Side-chain replacements in a nanobody against a LytTR family regulator

The target is a LytTR family transcriptional regulator from Chitinophagaceae, possibly a single domain of it: MNLIHIPTNKGVKVVMPQNIIRIEASSSYCKVYFDNEYPLTVAKILHWFEEKLSDDFFYRIHRTHLVNRHFISEVSADYKLTLLNGEQFQVSKRKKNMFRSKVA

The starting nanobody, numbered sequentially along its chain, is: EVQLQASGGGLVQPGGSLRLSCAASGIISSIYATSWYRQAPGKQREVVATIMSSGTAYYQDSVEGRFTISRDMAKNTVYLQMNSLKPEDTAVYFCNARDMGRNLAQYWGQGTQVTVSS

Modelled complex:
């Protein structure tokens, strides 16, 4: 997996994509969640992360969420995701067809 | 390819303890996470505990504080220590390894029966 270089106010944080569990967009910022570090707030929109991260490893499930596909434990019949840490997210109606084709 | 060998199940009284083992062999350097799942009769398989390659552990709420997942890297073995067992923990337990690769490969061990009964 290629490393991602995330700009921060202190320079560039170099991250292994596998250590990211999900990314949540809020207005003009994203919050990057890791399995064993505090979240990182980044002045980038979610689309920036979509372009830097492989489609093969991260799914856009909602206007505001990217999720690491390796961290998904189960998917319900109505496309509710349960992550390995127990967090749950609903795949939006708009994203269901794309998500279904990727998990098939 | 990764092969998983699960063991350690058995019959135990309520309040008792068991330790499950999941020994991995093959090309194990690419494992993202190792999990224990369980399946009771007539129910869906559910994740019980997971240990990430980083060492971070996650637990289902119903077992947190009673079960401990751990790893012995020298033996390539993941353990599930199950304490204060309840009849509700009765199930076939499966270990699962998730590969880091783009194909989302998962590997499953054979099930090991855990029965908690007086």

Every structure here, and every judgment that binding rises, falls or holds, comes from computation rather than measurement.

The first step changes the binder's serine 53 to arginine and tyrosine 58 to serine, both in CDR2. Ser53 has no lasting contact, while Tyr58 hydrogen-bonds to the target's Asp35 backbone and rests against Phe71 and Asn85. Would this variant bind better or worse than the starting design? Better, by prediction, and it becomes the working design. Arg53 only grazes Asp35, while Ser58 bonds to the target's Leu84 backbone and touches Asn85. The binder's Tyr32 and Ala33 now meet Leu84, and Tyr32 trades its packing against Gln18 and His70 for a bond to the His70 backbone, though the binder's Met100 loses its bond to His70. The nanobody seems to settle differently, but this step cannot divide the credit between the replacements.

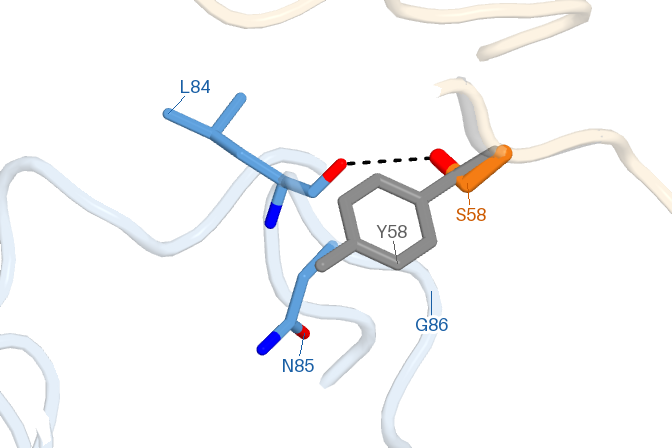
Tyrosine 58 to serine near Leu84, Asn85 and Gly86, with the old binder laid onto the new pose, the old side chain gray, the new one orange and target residues blue. Dashes in these pictures mark polar contacts in a single prediction; a bond that most other predictions lack is treated as absent in the text.

In CDR1, the binder's Ser35 just brushes the target's Leu84. True or false: changing serine 35 to aspartate strengthens binding. False; predicted binding gets much weaker, and the variant cannot be placed reliably on the target. A likely cause is the cost of putting a negative charge beside a hydrophobic leucine.

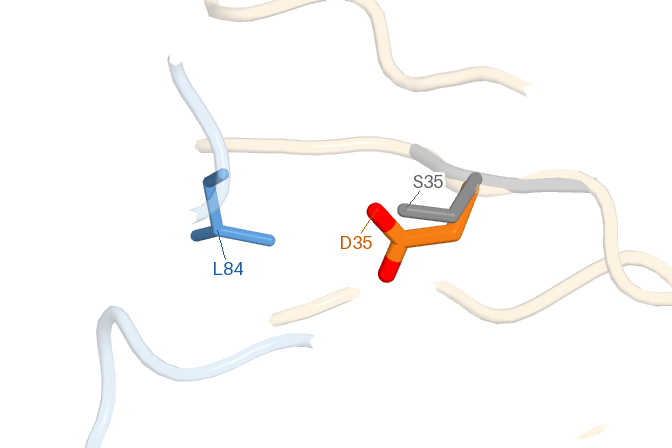
Serine 35 to aspartate near Leu84, with the variant laid onto the earlier design's pose.

The binder's Ser58 bonds to the target's Leu84 backbone and touches Asn85, and Leu104 in CDR3 lies against the target's Phe57 and His70. What is the verdict on serine 58 to tyrosine together with leucine 104 to serine? Very unfavorable: modelled binding is far weaker. Tyr58 bonds to the Asp35 backbone again, and Ser104 bonds to the target's Arg69 and His70. However, the binder's Tyr32 leaves Phe71 and Leu84 while gaining His70, and Ala33 also leaves Leu84. The new hydrogen bonds apparently do not repay the lost hydrophobic contact, though either replacement could be responsible.

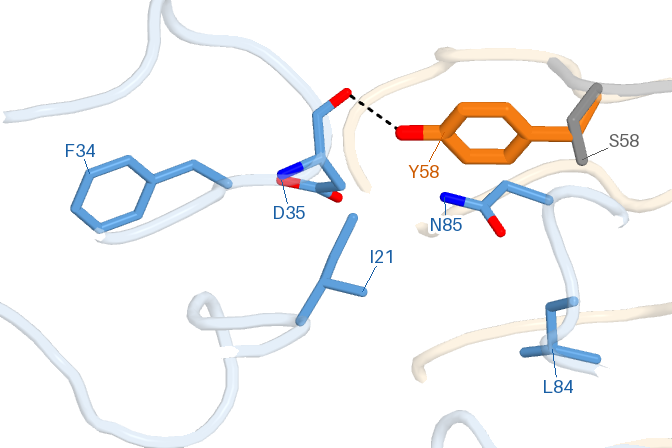
Serine 58 to tyrosine near Ile21, Phe34, Asp35, Leu84 and Asn85, with the old binder laid onto the new pose.

The binder's Tyr32 in CDR1 bonds to the target's His70 backbone and leans on Phe71 and Leu84. Arg98 in CDR3 bonds to the backbone of His70 and Ile72 and also touches Leu84. Should tyrosine 32 to asparagine with arginine 98 to lysine count as a downgrade? Yes, a large predicted downgrade, with no dependable model of the complex. Two residues gripping the same target loop change at once, so neither can be singled out here.

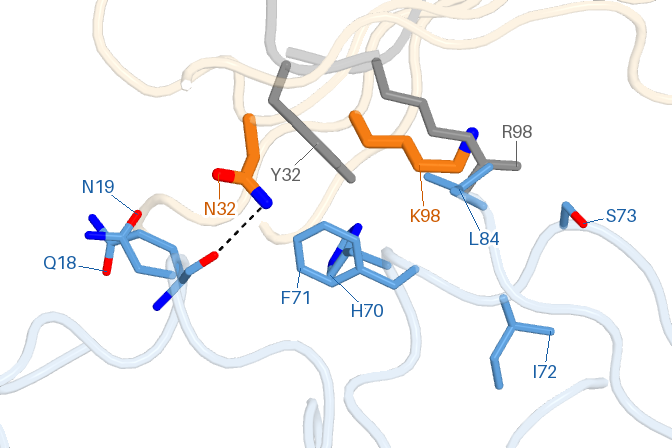
Tyrosine 32 to asparagine and arginine 98 to lysine, with the target's Gln18, His70, Phe71, Ile72 and Leu84.

The next step changes only leucine 104 to glutamine, where the binder meets the target's Phe57 and His70. Would it bind better or worse than the working design? Far worse, according to the calculation. Gln104 keeps Phe57 but loses His70. A polar amide is probably a poorer partner for these two rings than a hydrocarbon side chain.

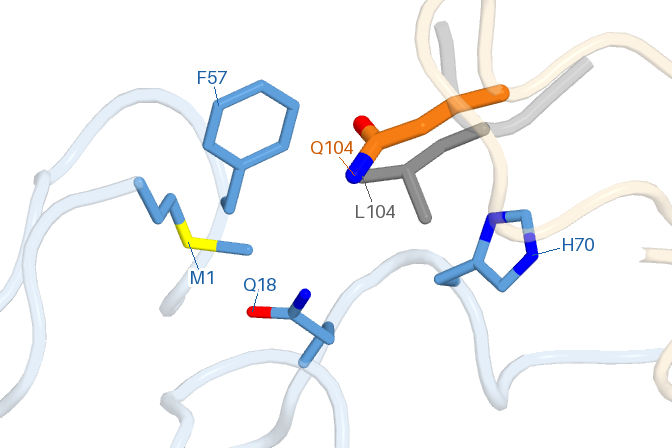
Leucine 104 to glutamine, with the target's Met1, Gln18, Phe57 and His70.

Met52 in CDR2 reaches the target's Asp35, Phe71, Leu84 and Asn85. True or false: methionine 52 to leucine improves binding. False; binding is expected to weaken. Leu52 holds Asp35 and Leu84 but no longer meets Phe71 or Asn85. Both side chains are hydrophobic, so the difference probably lies in shape, with the longer, unbranched methionine following the surface more closely.

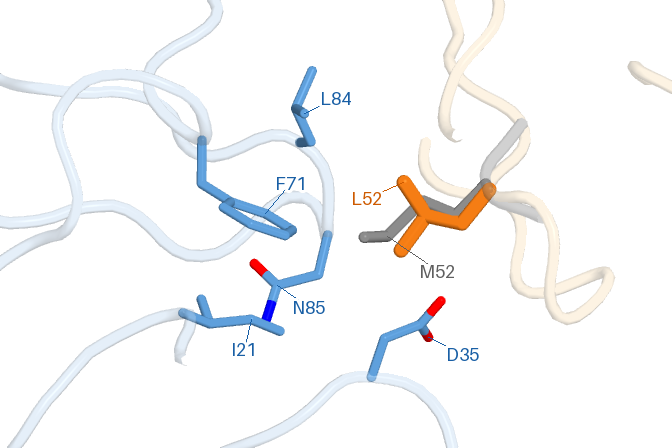
Methionine 52 to leucine, with the target's Ile21, Asp35, Phe71, Leu84 and Asn85.

Ser54, also in CDR2, hydrogen-bonds to the target's Asp35 and sits against Asn36. What is the verdict on serine 54 to glycine? Strongly unfavorable in the prediction. Gly54 only skims those residues, and the binder's Tyr32 loses its bond to the His70 backbone. A serine hydroxyl is a good donor for an aspartate, and removing it may loosen the binder beyond this one site.

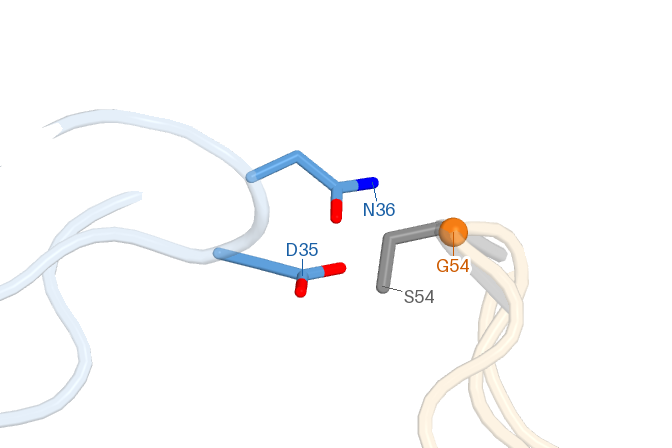
Serine 54 to glycine, with the target's Asp35 and Asn36.

Consider serine 58 to threonine, which adds a methyl group where the binder bonds to the target's Leu84 backbone and touches Asn85. Is this a downgrade from the working design? Yes, a computed downgrade. Thr58 keeps both interactions and adds the target's Gly86, while the binder's framework Tyr37 gains contact with the target's Ser73. These contacts do not explain the loss, although the extra branch may fit awkwardly.

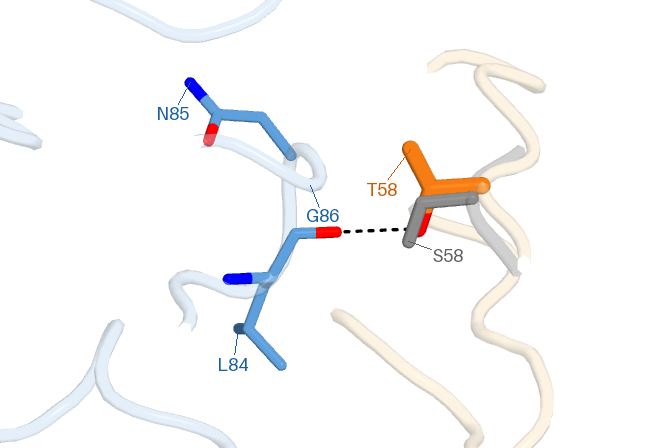
Serine 58 to threonine, with the target's Leu84, Asn85 and Gly86.

The binder's Arg98 bonds to the target backbone at His70 and Ile72 and lies along Leu84. Would the arginine 98 to isoleucine variant hold the target more or less tightly than the working design? Much less tightly, the model predicts, and no trustworthy arrangement of the two proteins emerges. Isoleucine could offer a hydrophobic surface to Leu84, but its side chain cannot donate hydrogen bonds, which suggests that those bonds matter.

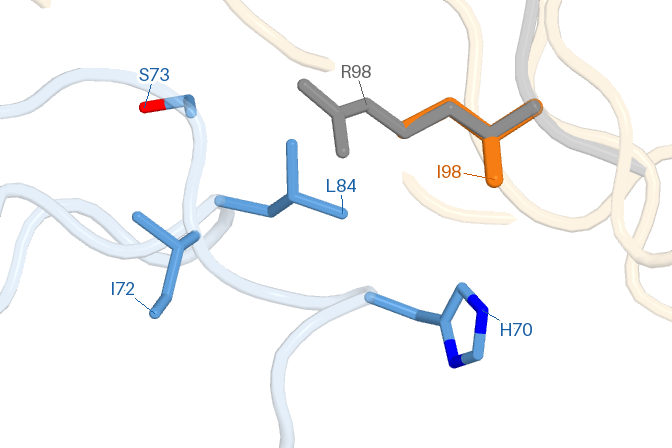
Arginine 98 to isoleucine, with the target's His70, Ile72, Ser73 and Leu84.

The binder's Ser54 bonds to the target's Asp35 and touches Asn36, while Met100 in CDR3 rests on Gln18 and Phe71. True or false: serine 54 to isoleucine plus methionine 100 to threonine strengthens binding. False; predicted binding falls sharply and the binder's placement becomes uncertain. Losing the hydroxyl at 54 may be enough, as the glycine variant suggests, so the effect of Thr100 remains unknown.

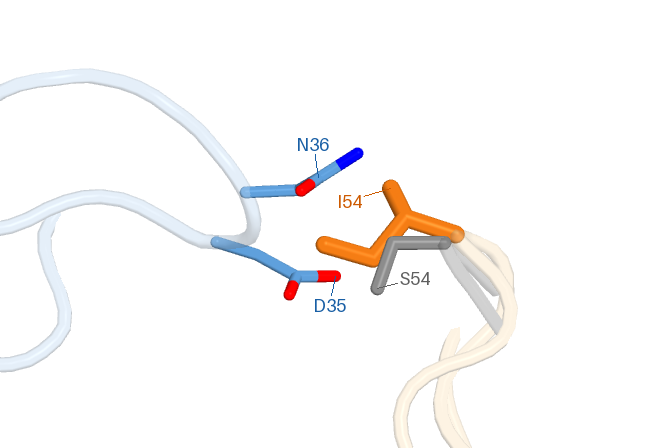
Serine 54 to isoleucine near Asp35 and Asn36, with the variant laid onto the earlier design's pose.

Changing serine 54 to lysine puts a positive charge at the binder position that bonds to the target's Asp35 and adjoins Asn36. What is the verdict? Unfavorable, with much weaker binding expected. Lys54 makes only glancing contact with Asp35, and the binder's Met52 loses that residue too. Opposite charges need suitable geometry to pair, and lysine is probably too long to stand in for the short serine.

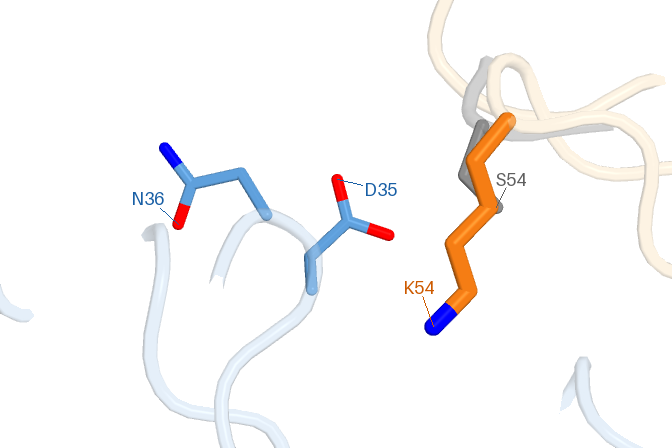
Serine 54 to lysine, with the target's Asp35 and Asn36.

This step changes only arginine 98 to lysine, at the binder residue that bonds to the target's His70 and Ile72 backbone and touches Leu84. Is it a downgrade? Yes, a severe one by prediction, again without a reliable bound structure. Lysine preserves the charge, so the site seems to need the reach and the broad hydrogen-bonding surface of arginine's guanidinium group. This replacement could by itself account for the earlier result with Asn32.

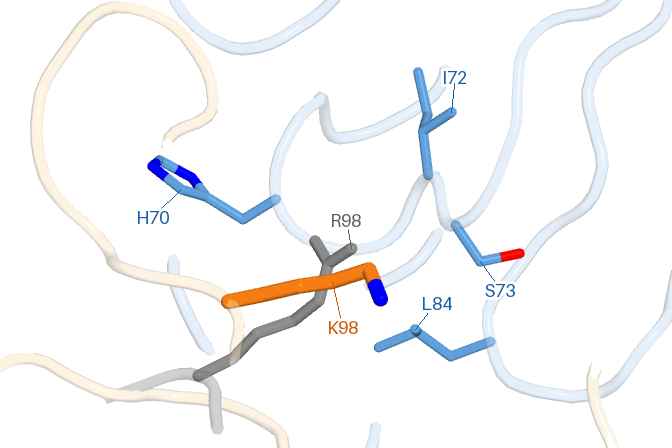
Arginine 98 to lysine, with the target's His70, Ile72, Ser73 and Leu84.

Ala33 in CDR1 sits against the target's Leu84. Would the alanine 33 to isoleucine variant bind better or worse than the working design? It is computed to bind far worse. Ile33 reaches Phe71 as well as Leu84, but the neighboring Tyr32 loses both, along with its bond to the His70 backbone. The larger side chain appears to crowd out a more useful neighbor.

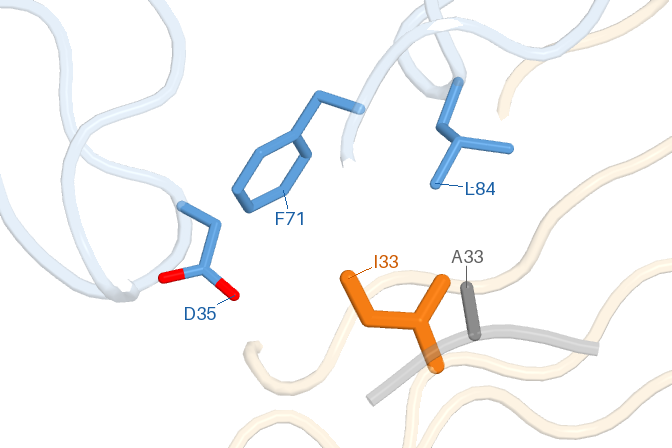
Alanine 33 to isoleucine, with the target's Asp35, Phe71 and Leu84.

The binder's Leu104 lies against the target's Phe57 and His70. True or false: leucine 104 to phenylalanine strengthens binding. True, predicted binding improves, and this variant becomes the working design, carrying Arg53 and Ser58 with it. Phe104 keeps both contacts and extends to Gln18 in a target helix, while the binder's Tyr32 gains packing against His70. A broad nonpolar ring probably covers this aromatic patch better than leucine, consistent with the poor showing of the polar replacements.

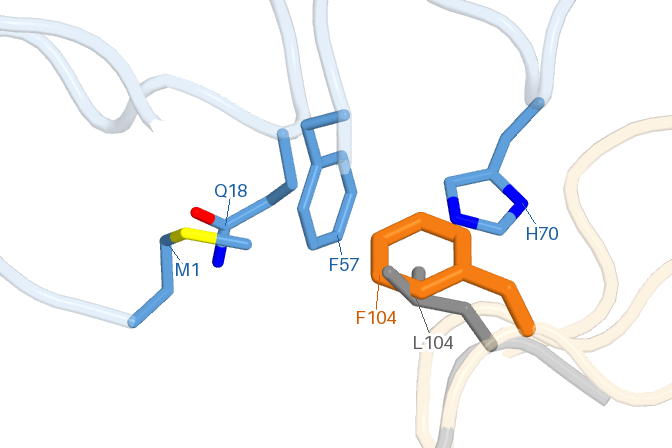
Leucine 104 to phenylalanine, with the target's Met1, Gln18, Phe57 and His70.

In this working design, Ser58 bonds to the target's Leu84 backbone and touches Asn85, while Arg98 bonds to the Ile72 backbone and touches Leu84. What is the verdict on serine 58 to tyrosine with arginine 98 to lysine? Heavily unfavorable in the calculation, which finds no convincing way to seat the binder. Lys98 was already very costly alone, so this pair says little about Tyr58.

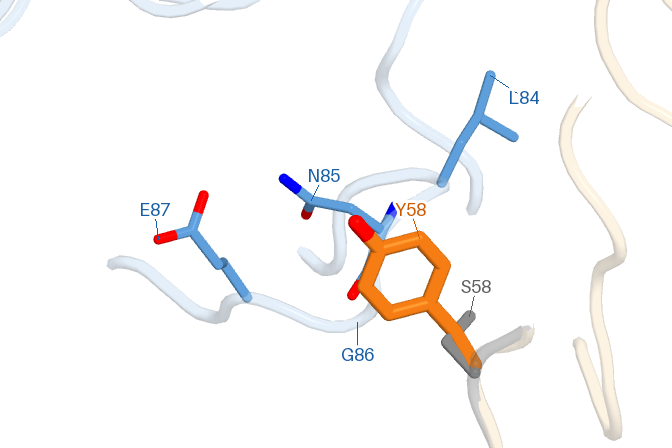
Serine 58 to tyrosine near Leu84, Asn85, Gly86 and Glu87, with the variant laid onto the earlier design's pose.

Serine 58 to glutamine places a longer polar side chain where the binder bonds to the target's Leu84 backbone and meets Asn85. Should it be considered a downgrade? Yes, the predicted drop is large. Gln58 still touches Asn85 but makes no bond to Leu84, and the binder's Ser54 loses a bond from its own backbone to the target's Asp35. The longer chain probably overshoots its partner and shifts CDR2.

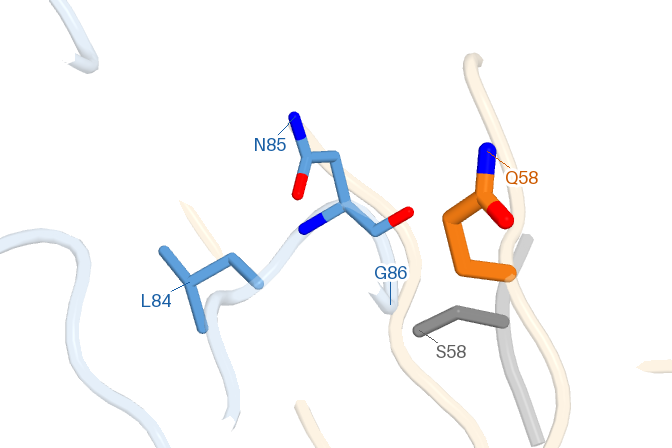
Serine 58 to glutamine, with the target's Leu84, Asn85 and Gly86.

The binder's Met52 spans the target's Asp35, Phe71, Leu84 and Asn85, and Ser54 bonds to Asp35 through both side chain and backbone while touching Asn36. Would a variant combining methionine 52 to arginine with serine 54 to arginine bind better or worse than the working design? Far worse, as modelled. Arg52 forms a salt bridge with Asp35 but gives up its other partners, and Arg54 retains only Asn36. The salt bridge, even with a new contact between the binder's Tyr37 and the target's Ser73, seems a poor exchange for the combined losses.

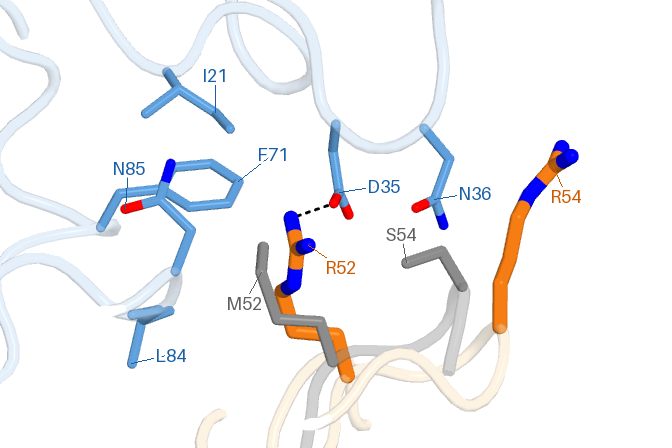
Methionine 52 to arginine and serine 54 to arginine, with the target's Ile21, Asp35, Asn36, Phe71, Leu84 and Asn85.

Now serine 58 to tyrosine is tried alone, where the binder bonds to the target's Leu84 backbone and touches Asn85. True or false: it strengthens binding. False; computed binding is much weaker. Tyr58 touches only Asn85, the binder's Met52 loses Asn85, and Ser54 loses its backbone bond to Asp35. The ring is probably too bulky here. This suggests that Ser58 contributed to the first step's gain, while Arg53's share remains untested.

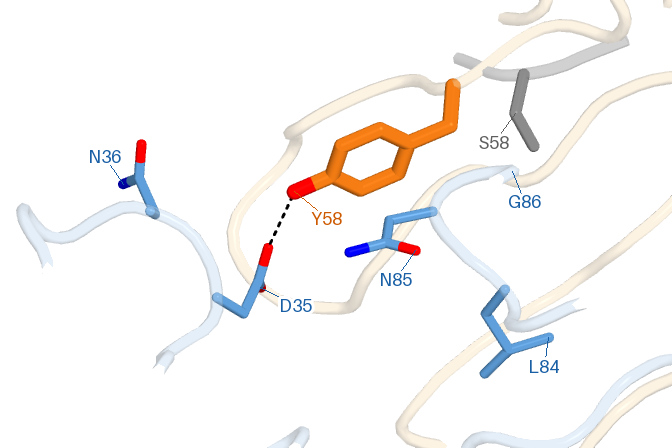
Serine 58 to tyrosine, with the target's Asp35, Asn36, Leu84, Asn85 and Gly86.

The binder's Tyr32 bonds to the target's His70 backbone and lies against His70, Phe71 and Leu84, and Thr50 in CDR2 also touches Leu84. What is the verdict on tyrosine 32 to serine with threonine 50 to serine? Unfavorable: weaker predicted binding. Ser32 bonds to His70 but loses all the ring's packing, Ser50 keeps Leu84, and the binder's Ser54 gains packing against Asp35. The missing ring is a plausible cause, but neither replacement is tested alone.

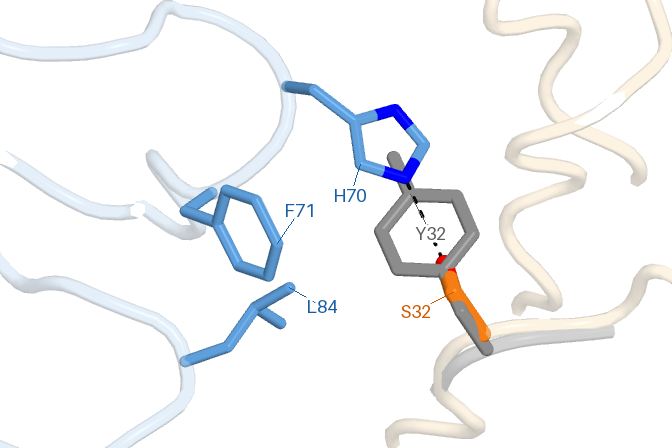
Tyrosine 32 to serine, with the target's His70, Phe71 and Leu84.

The best design overall carries serine 53 to arginine, tyrosine 58 to serine and leucine 104 to phenylalanine. It is predicted to bind better than the start, and its interface is modelled with confidence: EVQLQASGGGLVQPGGSLRLSCAASGIISSIYATSWYRQAPGKQREVVATIMRSGTASYQDSVEGRFTISRDMAKNTVYLQMNSLKPEDTAVYFCNARDMGRNFAQYWGQGTQVTVSS

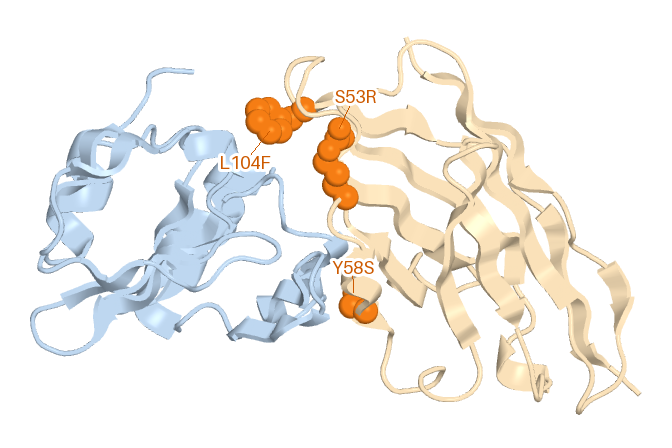
The whole final complex, with the target pale blue, the binder pale orange and the side chains that differ from the start as orange spheres.

The predictions favor a binder that surrounds the target's Phe71 and Leu84 with well-fitted side chains: a flexible methionine at 52, a small alanine at 33 and probably the tyrosine ring at 32. They favor arginine at 98, bonding to the target's Ile72 backbone, and phenylalanine at 104, covering Gln18, Phe57 and His70. In CDR2 they prefer serine at 54, for the target's Asp35, and at 58, for the Leu84 backbone. The binder's Thr50, Met100 and framework Tyr37 and Val47 also touch the target, but their individual importance is unknown.

The same predictions argue against a negative charge at binder position 35, polar side chains at 104, extra bulk at 33 or 58, and long positive side chains in place of Ser54. Even conservative replacements, such as lysine at 98, leucine at 52 and threonine at 58, are expected to weaken binding, so this surface appears to ask for the precise length and shape of a side chain as well as its chemistry.